# Reading a Helical Interface: Side Chains Against a Transposon-Transfer Assisting Protein

## The surface to be covered

The target is a transposon-transfer assisting protein from Bacillota, possibly one domain of it. The binder covers a mixed patch: a greasy centre rich in methionine and leucine, an acidic edge, and an aromatic stretch in a loop. The binder is a 94-residue helical miniprotein. Every structure and every outcome below is computed; nothing here has been measured.

Target sequence: MMHFIVEEENLICMYHNADRRRTIGKITAAMPGMDGDMWTLAQQTLSKLKRMTDSDYDSQKFYFTDENE

Starting binder: MSEEEREAAKVLVKTLINVVKRAEKTDDDSYRIRILFSFRMVFRAHPASDERIRRLSIVKDIAEVFKKGGIDENSIPELIEELRKIVKKYKSLL

Backbone model:
């Protein structure tokens, strides 16, 4: 299980795809437009995503699910 | 609305639900500041690369929430409430 700080989680949520490699791709494609602080956060986040297994990624909850009322 | 625009709007709604729920689960203002600040930073970076996405009503609504000032202990309750209103307005897209 990979640990992400809240900043990394918000980034992942904003670029989220169910498939880990597609999420990596979305973040990577956006990096040329990022300023230095965003670029650093994105690189740290990508490093962690690339070290995860697909199984770990699929099991990790990045979003709250809808709740039944 | 194009498929790209719809997908972008869904991502924003899902992320915003996450932000509001995390901010509501804690009484720690320092953590709330981190949550809100990082969301604003990522939000501003994300829509900046696509002119059509920046014109979406949800993008305009989110941008307005953050125009009024900084993120601090005094502004947090209003910021969370305004973001909650946006979630309610757009949750049907999901």
């Amino acid at each position: 299980m990979m640990h992400f700080i809240v900043e990394e989680e918000n980034l992942i949520c904003m670029y989220h795809n169910a498939d880990r490699r597609r999420t990596i791709g979305k973040i990577t494609a956006a990096m040329p437009g990022m300023d230095g602080d965003m670029w650093t956060l994105a690189q740290q986040t990508l490093s962690k995503l690339k070290r995860m297994t697909d199984s770990d990624y699929d099991s990790q909850k990045f979003y709250f699910t809808d709740e039944n009322e | 609305m194009s498929e790209e625009e719809r997908e972008a709007a869904k991502v924003l709604v899902k992320t915003l639900i996450n932000v509001v729920k995390r901010a509501e689960k804690t009484d720690d203002d320092s953590y709330r500041i981190r949550i809100l600040f990082s969301f604003r930073m990522v939000f501003r970076a994300h829509p900046a690369s696509d002119e059509r996405i920046r014109r979406l009503s949800i993008v305009k609504d989110i941008a307005e929430v953050f125009k009024k000032g900084g993120i601090d202990e005094n502004s947090i309750p209003e910021l969370i409430e305004e973001l909650r209103k946006i979630v309610k307005k757009y949750k049907s897209l999901l």

Binder helices 1 and 2 make nearly all the contacts. In the centre, binder V11, L12, F39 and V42 pack on target M14, while M41 and A45 reach target M38. At the acidic edge, binder R22 pairs with target E9 and R34 with target E7. Near the loop, binder K14 packs on target Y63, and N18 hydrogen-bonds to the backbone of target F62 and F64.

Each trial changes the template, meaning the best design so far. Try to guess each outcome from the old contacts before reading on.

## Trial 1: R22L/V42I/H46L/S75N

On helix 1, R22 packs on target F64 and forms a salt bridge with target E9. V42, on helix 2, packs on target L11, M14 and M38, and H46, in the loop after it, on M14 and Y15. S75, on helix 4, has no steady contact.

The variant underperforms the template in silico, so the template stays. Its modelled pose is too uncertain to read new contacts from. One likely factor is R22L, since leucine cannot offer a charge to E9.

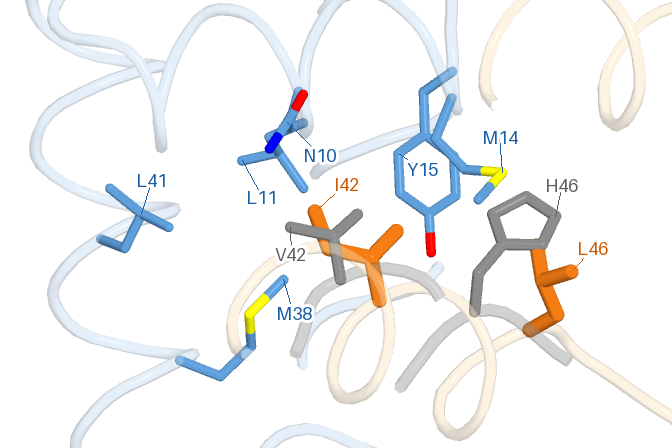
Binder changes V42I and H46L near target N10, L11, M14, Y15, M38 and L41, with old side chains gray, new ones orange and target residues blue. In every panel, a dashed line is a polar contact in that particular model; a bond that most other predictions lack is treated as absent in the text.

## Trial 2: L12M/S38A

L12 sits on helix 1 and packs on target M14. S38, on helix 2, packs on target E7 and hydrogen-bonds to target N10.

The pair is predicted to be strongly deleterious, and the template is kept. No reliable docked arrangement emerges. Alanine has no hydroxyl, so losing the bond to N10 may contribute, though L12M changed at the same time.

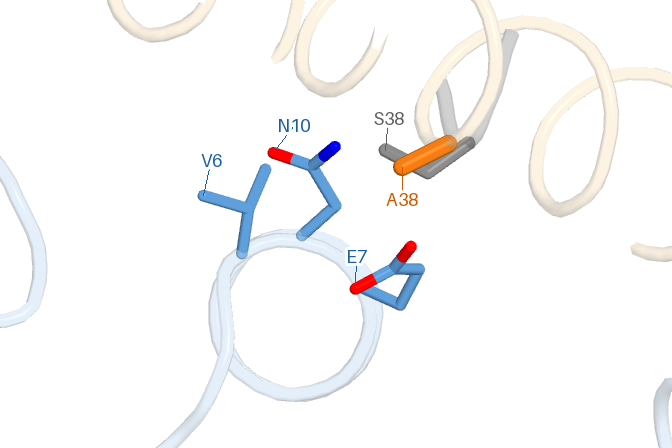
Binder change S38A beside target V6, E7 and N10.

## Trial 3: K14R/R22K/V42I/S49K

K14 packs on target Y63, R22 serves target E9 and F64 as before, and V42 fills the centre. S49, in the loop after helix 2, touches nothing steadily.

This variant outperforms the template in silico and becomes the new template. R14 still packs on Y63, and K22 keeps the salt bridge with E9 while packing on target V6 and F64. I42 now also reaches target N10 and L41. P47 gains contact with M14 as H46 loses it, and K49 remains free of the target. The larger isoleucine probably fills the greasy centre better, but four changes share the credit.

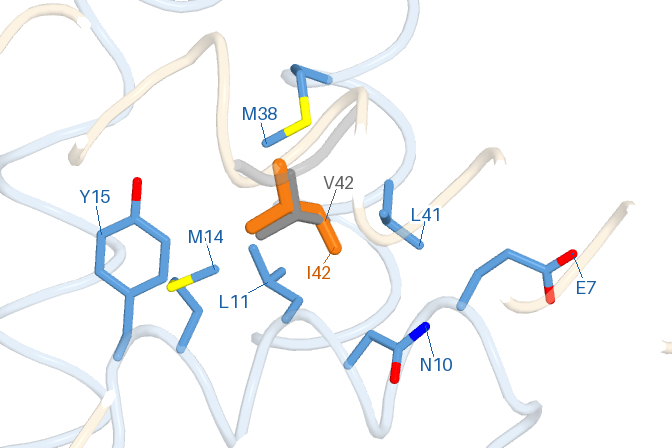
Binder change V42I among target E7, N10, L11, M14, Y15, M38 and L41.

## Trial 4: R34I/F39L

Both residues are on helix 2. R34 packs on target V6 and pairs with target E7; F39 packs on target M14.

Predicted affinity is much lower, and the template stands. The prediction gives no dependable view of the new side chains. Isoleucine cannot replace arginine's charge opposite E7, which is a plausible part of the loss.

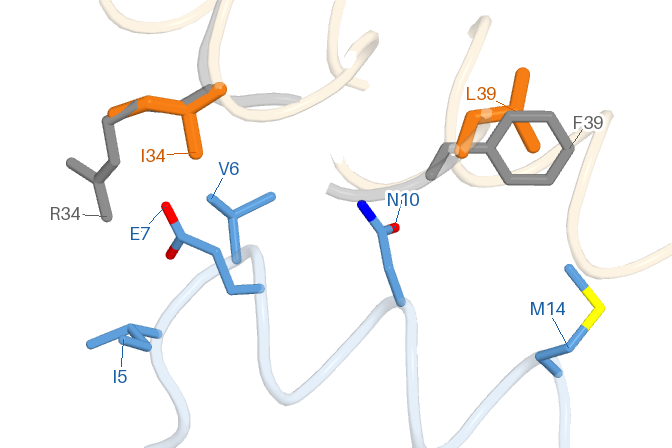
Binder changes R34I and F39L, laid onto the earlier design's pose, near target I5, V6, E7, N10 and M14.

## Trial 5: V11F/Y31M/F39N/P47Y

V11 on helix 1, F39 on helix 2 and P47 in the following loop all pack on target M14. Y31, near the start of helix 2, packs on target V6.

The set underperforms by a wide margin in silico, leaving the template unchanged. The model cannot place the variant with confidence. Polar asparagine is a poor match for M14, so F39N may be one cause among the four.

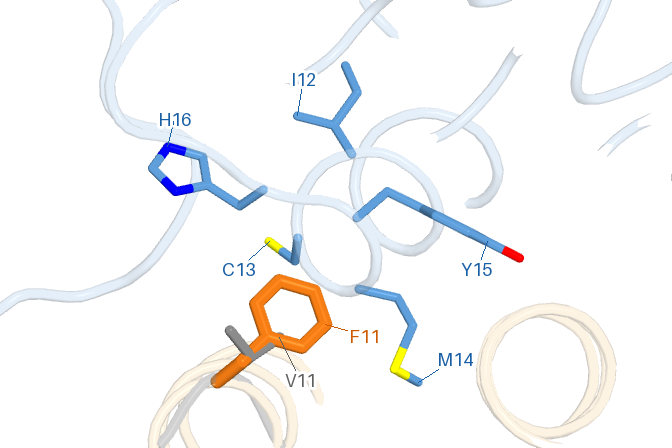
Binder change V11F, laid onto the earlier design's pose, near target I12, C13, M14, Y15 and H16.

## Trial 6: K22L/S38A/F43L/K91D

K22 packs on target V6 and F64 and pairs with target E9. S38 holds its hydrogen bond to target N10. F43, on helix 2, grazes target M14, and K91, on helix 4, grazes target D66.

The combination is predicted to be highly deleterious, and the template carries on. Its pose is unresolved. K22L removes a charge facing E9, and K91D places a negative charge in the neighbourhood of acidic D66; either could hurt.

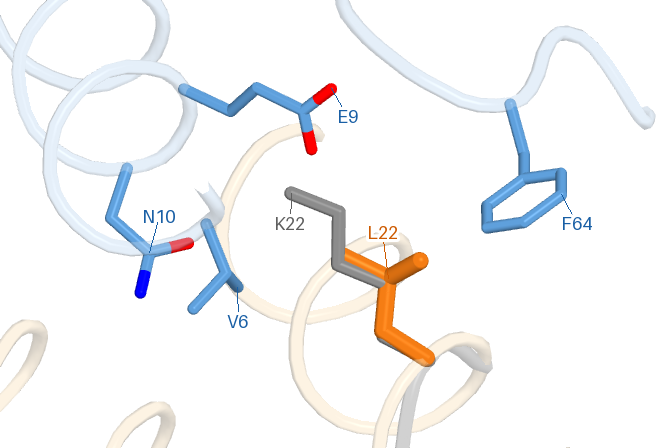
Binder change K22L, laid onto the earlier design's pose, near target V6, E9, N10 and F64.

## Trial 7: K22N/F39L/A45G/P47W

K22 again faces target E9. F39 and P47 pack on target M14, and A45, on helix 2, packs on target M38.

Predicted affinity is lower, so the template remains. Here the pose can be read. N22 only brushes F64, and its salt bridge is gone. L39 and W47 still pack on M14, while G45 makes only slight contact with target G33 and M38. T15 and I17 gain packing on M14 and F64, but L12 loses M14, T15 its hydrogen bond to the C13 backbone, and I42 its contact with L41. The missing charge at 22 is a likely contributor.

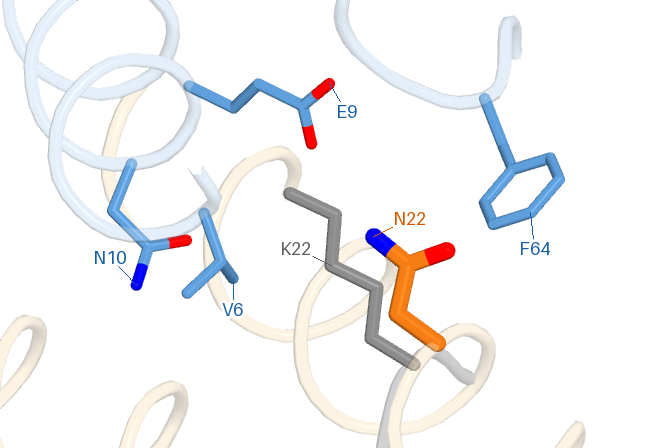
Binder change K22N near target V6, E9, N10 and F64.

## Trial 8: L12V/A45S

L12 packs on target M14 from helix 1, and A45 on target M38 from helix 2.

This pair outperforms the template in silico and replaces it. V12 now only skims M14, whereas S45 keeps its packing on M38. Elsewhere, T15 picks up M14, K22 adds a hydrogen bond to target N10, and M41 reaches target D37. Perhaps the smaller valine lets its neighbours settle closer, but the two changes cannot be separated.

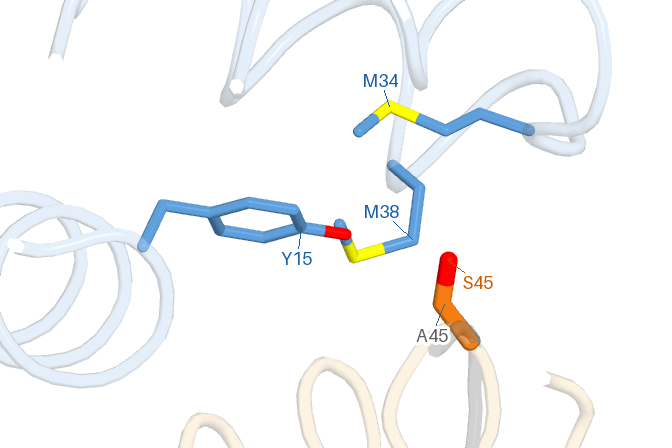
Binder change A45S near target Y15, M34 and M38.

## Trial 9: I17M/K21R/Y90H

I17 and K21 lie on helix 1. I17 has no steady contact, and K21 only grazes target N68. Y90, on helix 4, is clear of the target.

The change is predicted to be beneficial, and the variant becomes the template. R21 now packs on target F64, M17 touches it lightly, and H90 stays out of contact. Arginine's broader, flatter end group may suit the aromatic F64, although the three changes came together.

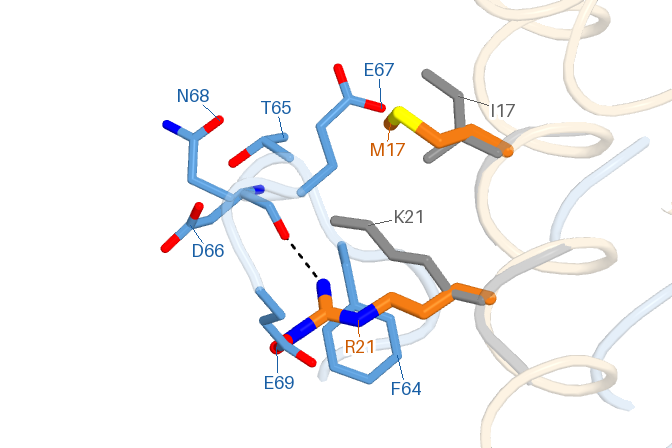
Binder changes K21R and I17M near target F64, T65, D66, E67, N68 and E69.

## Trial 10: M17I/K22D/H46N/K91T

M17 lightly touches target F64. K22 packs on target V6, pairs with target E9 and hydrogen-bonds to target N10. H46 packs on target Y15, and K91 has no steady contact.

The variant underperforms in silico, and the template holds. I17 packs on F64 and N46 still packs on Y15, while T91 remains idle. D22, however, puts a negative charge close to negative E9, and that repulsion is the likeliest reason for the drop.

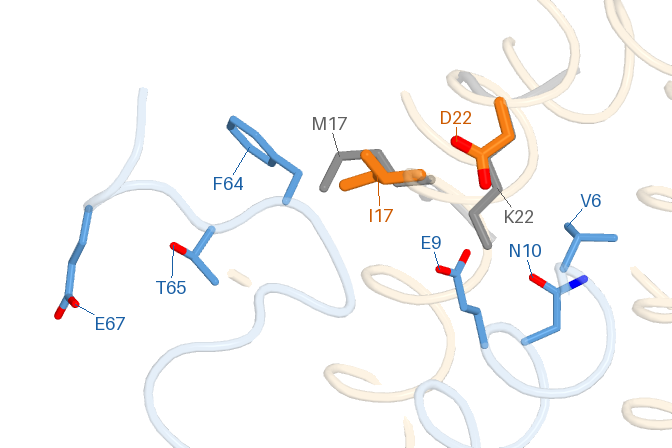
Binder changes K22D and M17I near target V6, E9, N10, F64, T65 and E67.

## Trial 11: N18D/V19Y/I42M/H46F

On helix 1, N18 hydrogen-bonds to the backbone of target F62 and F64 and packs on target Y63, while V19 grazes target N10. I42 packs on five target residues, N10, L11, M14, M38 and L41, and H46 packs on target Y15.

Predicted affinity falls sharply, and the template is retained. The new side chains have no trustworthy placement. N18D trades a neutral amide for a negative charge, which may disturb the backbone bonding, but any of the four could matter.

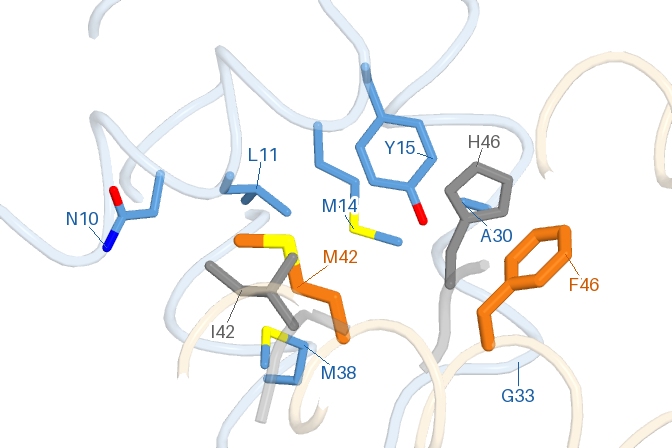
Binder changes I42M and H46F near target N10, L11, M14, Y15, A30, G33 and M38.

## Trial 12: A48K/S92H

A48 is in the loop after helix 2 and S92 near the end of helix 4. Neither has a steady contact with the target.

The pair is nonetheless predicted to be strongly deleterious, and the template does not change. K48 and H92 also stay off the target. The one shift is that H46 gains packing on target M14 while P47 loses it. That exchange does not explain so large a drop.

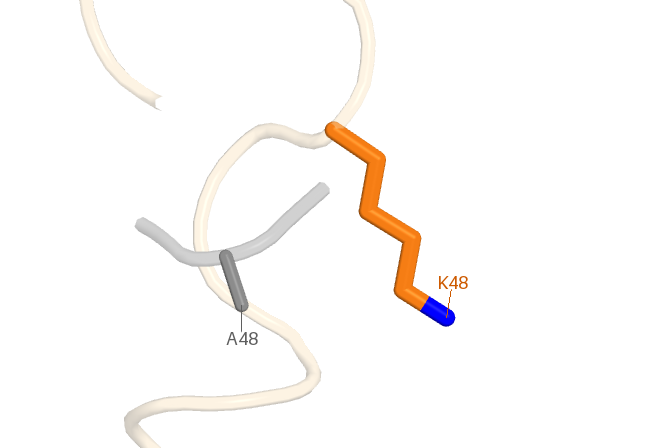
Binder change A48K, with the old binder laid onto the new pose; no target residue is close enough to be drawn.

## Trial 13: R21K/F39T/M41V

R21 packs on target F64, F39 on target M14, and M41, also on helix 2, on target M38.

The variant falls far behind the template in silico and is set aside. K21 gains salt bridges with target D66 and E69 but gives up F64. T39 bonds to target N10 in place of packing on M14, though F43 now packs there, and V41 keeps M38. K22 moves from V6 to F64 and, like the backbone of I35, loses its hydrogen bond to N10. Threonine is probably too small and polar to replace phenylalanine against M14.

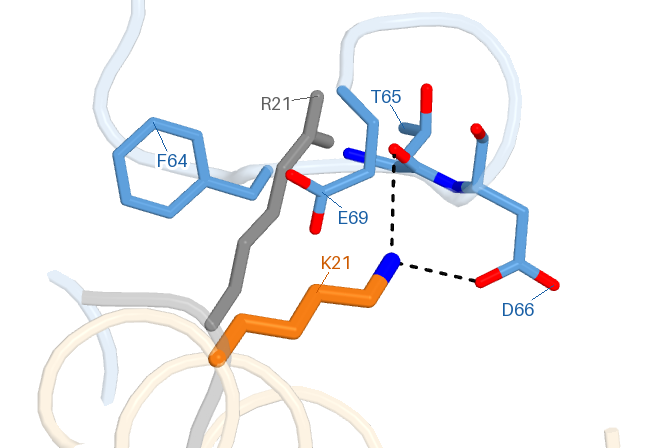
Binder change R21K near target F64, T65, D66 and E69.

## Trial 14: R14Y/R21K/F39L/H46F

R14 packs on target Y63 and R21 on target F64, both from helix 1. F39 packs on target M14, and H46 on target Y15.

The four changes together are predicted to be severely deleterious, so the template stays in place. No pose is firm enough to interpret. The lost positive charge at 14 and the lost aromatic ring at 39 are both candidates, and this trial cannot separate them.

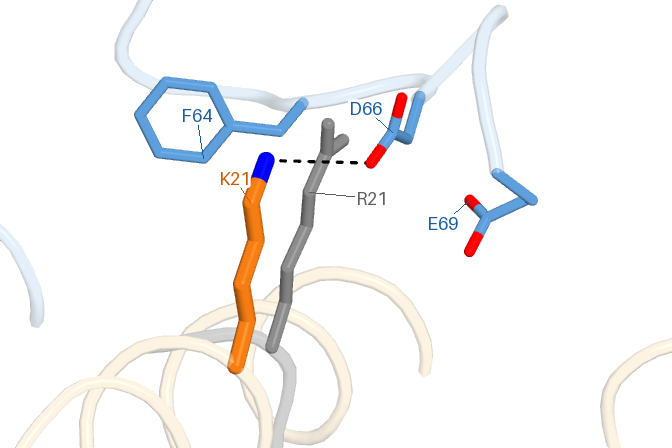
Binder change R21K near target F64, D66 and E69.

## Trial 15: R21K/K22E/Y31F

R21 packs on target F64. K22 holds target V6, E9 and N10, and Y31 packs on target V6 from helix 2.

Predicted affinity is far lower, and the template is unchanged. K21 and F31 keep their packing. E22 packs on F64 but has lost both the salt bridge and the bond to N10, and N18 drops its hydrogen bond to the F62 backbone. A glutamate facing target E9 sets like charges against each other, the probable main problem.

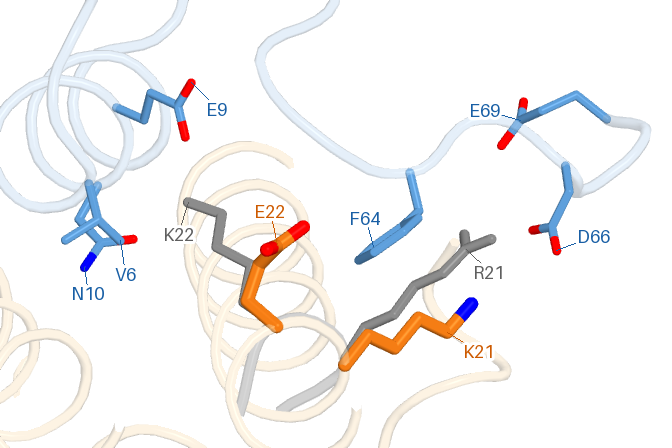
Binder changes R21K and K22E near target V6, E9, N10, F64, D66 and E69.

## Trial 16: V12P/R34Y

V12 lightly touches target M14 from within helix 1. R34 packs on target V6 and pairs with target E7.

This variant trails the template by a large margin in silico and is not carried forward. The docked arrangement is left undefined. Proline commonly disrupts helices, and tyrosine brings no positive charge to E7, so both changes are plausible causes.

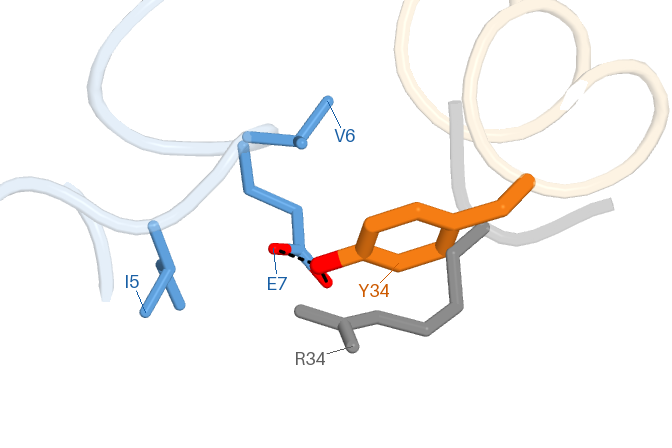
Binder change R34Y near target I5, V6 and E7.

## Trial 17: R32K/D50Q

R32, on helix 2, and D50, in the loop after it, both lack steady contact with the target.

Even so, the pair is predicted to be markedly deleterious, and the template stays. K32 and Q50 make no contact either, and the only recorded loss is I42's packing on target L41. The contacts leave the size of the drop unexplained.

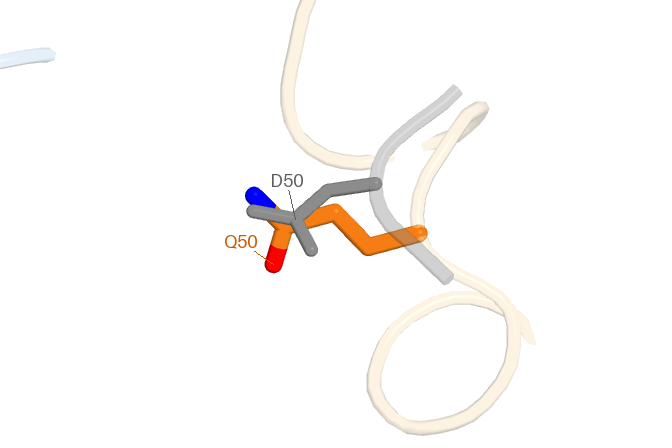
Binder change D50Q; no target residue is close enough to be drawn.

## Trial 18: K22Q/H46F/I62V

K22 pairs with target E9, bonds to target N10 and packs on target V6. H46 packs on target Y15, and I62, on helix 3, is away from the target.

The variant underperforms in silico, leaving the template as it was. Q22 hydrogen-bonds to E9, F46 packs on both M14 and Y15, and V62 stays out of reach. N18 loses its bond to the F62 backbone, R34 its packing on V6, and I35 its backbone bond to N10. Glutamine is polar but uncharged, so it probably answers E9 less well than lysine.

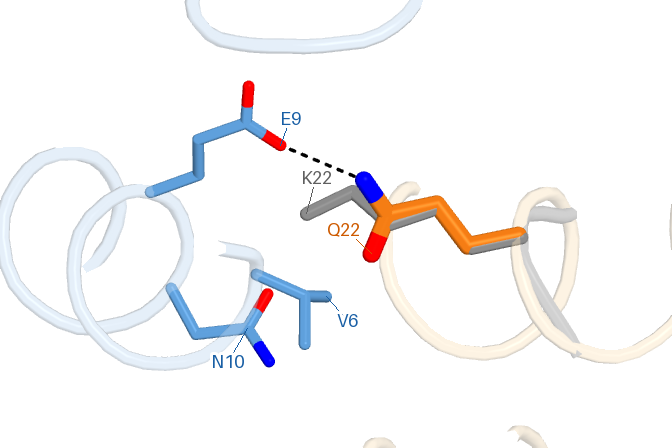
Binder change K22Q near target V6, E9 and N10.

## Trial 19: R14L/R34Y

R14 packs on target Y63 from helix 1, and R34 spans target V6 and E7 from helix 2.

Predicted affinity drops steeply, and the template survives. The model offers no clear pose. Both changes remove a positive charge, and the one opposite E7 is the easier loss to rationalise.

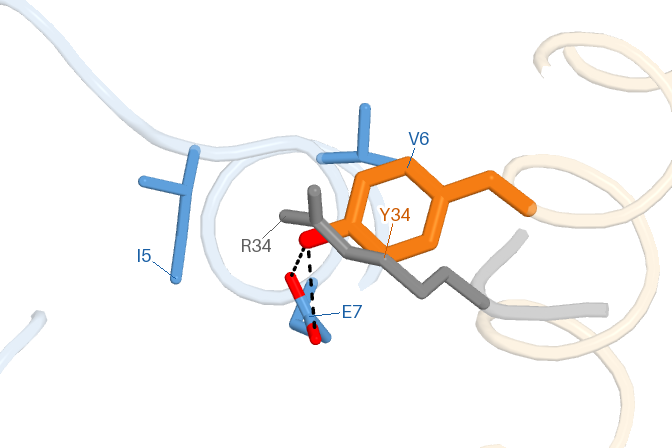
Binder change R34Y near target I5, V6 and E7.

## The final design

The best design overall is the template set in trial 9. It combines K14R, R22K, V42I and S49K with L12V and A45S, then I17M, K21R and Y90H. It is predicted to outperform the starting binder by a large margin, with a confident modelled interface.

Final binder: MSEEEREAAKVVVRTLMNVVRKAEKTDDDSYRIRILFSFRMIFRSHPAKDERIRRLSIVKDIAEVFKKGGIDENSIPELIEELRKIVKKHKSLL

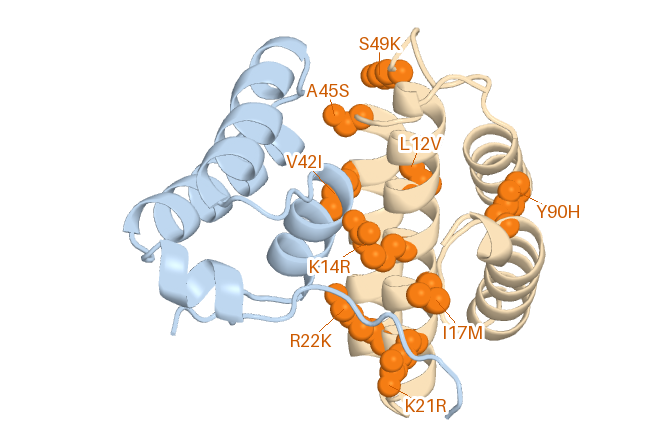
The whole final complex, target pale blue and binder pale orange, with side chains that differ from the start shown as orange spheres.

## What this target wants from a binder

The predictions favor positive charge along the acidic edge. Position 22 should carry lysine or arginine for target E9: leucine, asparagine, glutamine, aspartate and glutamate all appear only in losing sets. Position 34 favors arginine, which pairs with E7 and packs on V6; isoleucine and tyrosine both coincide with large losses.

The centre wants well-fitted greasy side chains. Phenylalanine at 39 is the safest choice against M14, since leucine, asparagine and threonine never appear in an improved design. Isoleucine at 42 reaches widely, though it also sat in one losing set. At 12, valine came with a gain, methionine and proline with large losses. At 45, small serine came with a gain and glycine with a loss.

Near the aromatic loop, keep N18 for its bonds to the target backbone and arginine at 14 against Y63. Arginine at 21 is favored against F64, but every return to lysine came with other changes. Serine at 38 is worth keeping for its bond to N10, as both sets with alanine fell far behind.

Avoid negative charge facing E9, and do not assume that positions off the interface are free to change: two pairs of such edits brought large predicted losses that the contacts do not explain. Because every trial combined edits, these are preferences to test one change at a time, not settled rules.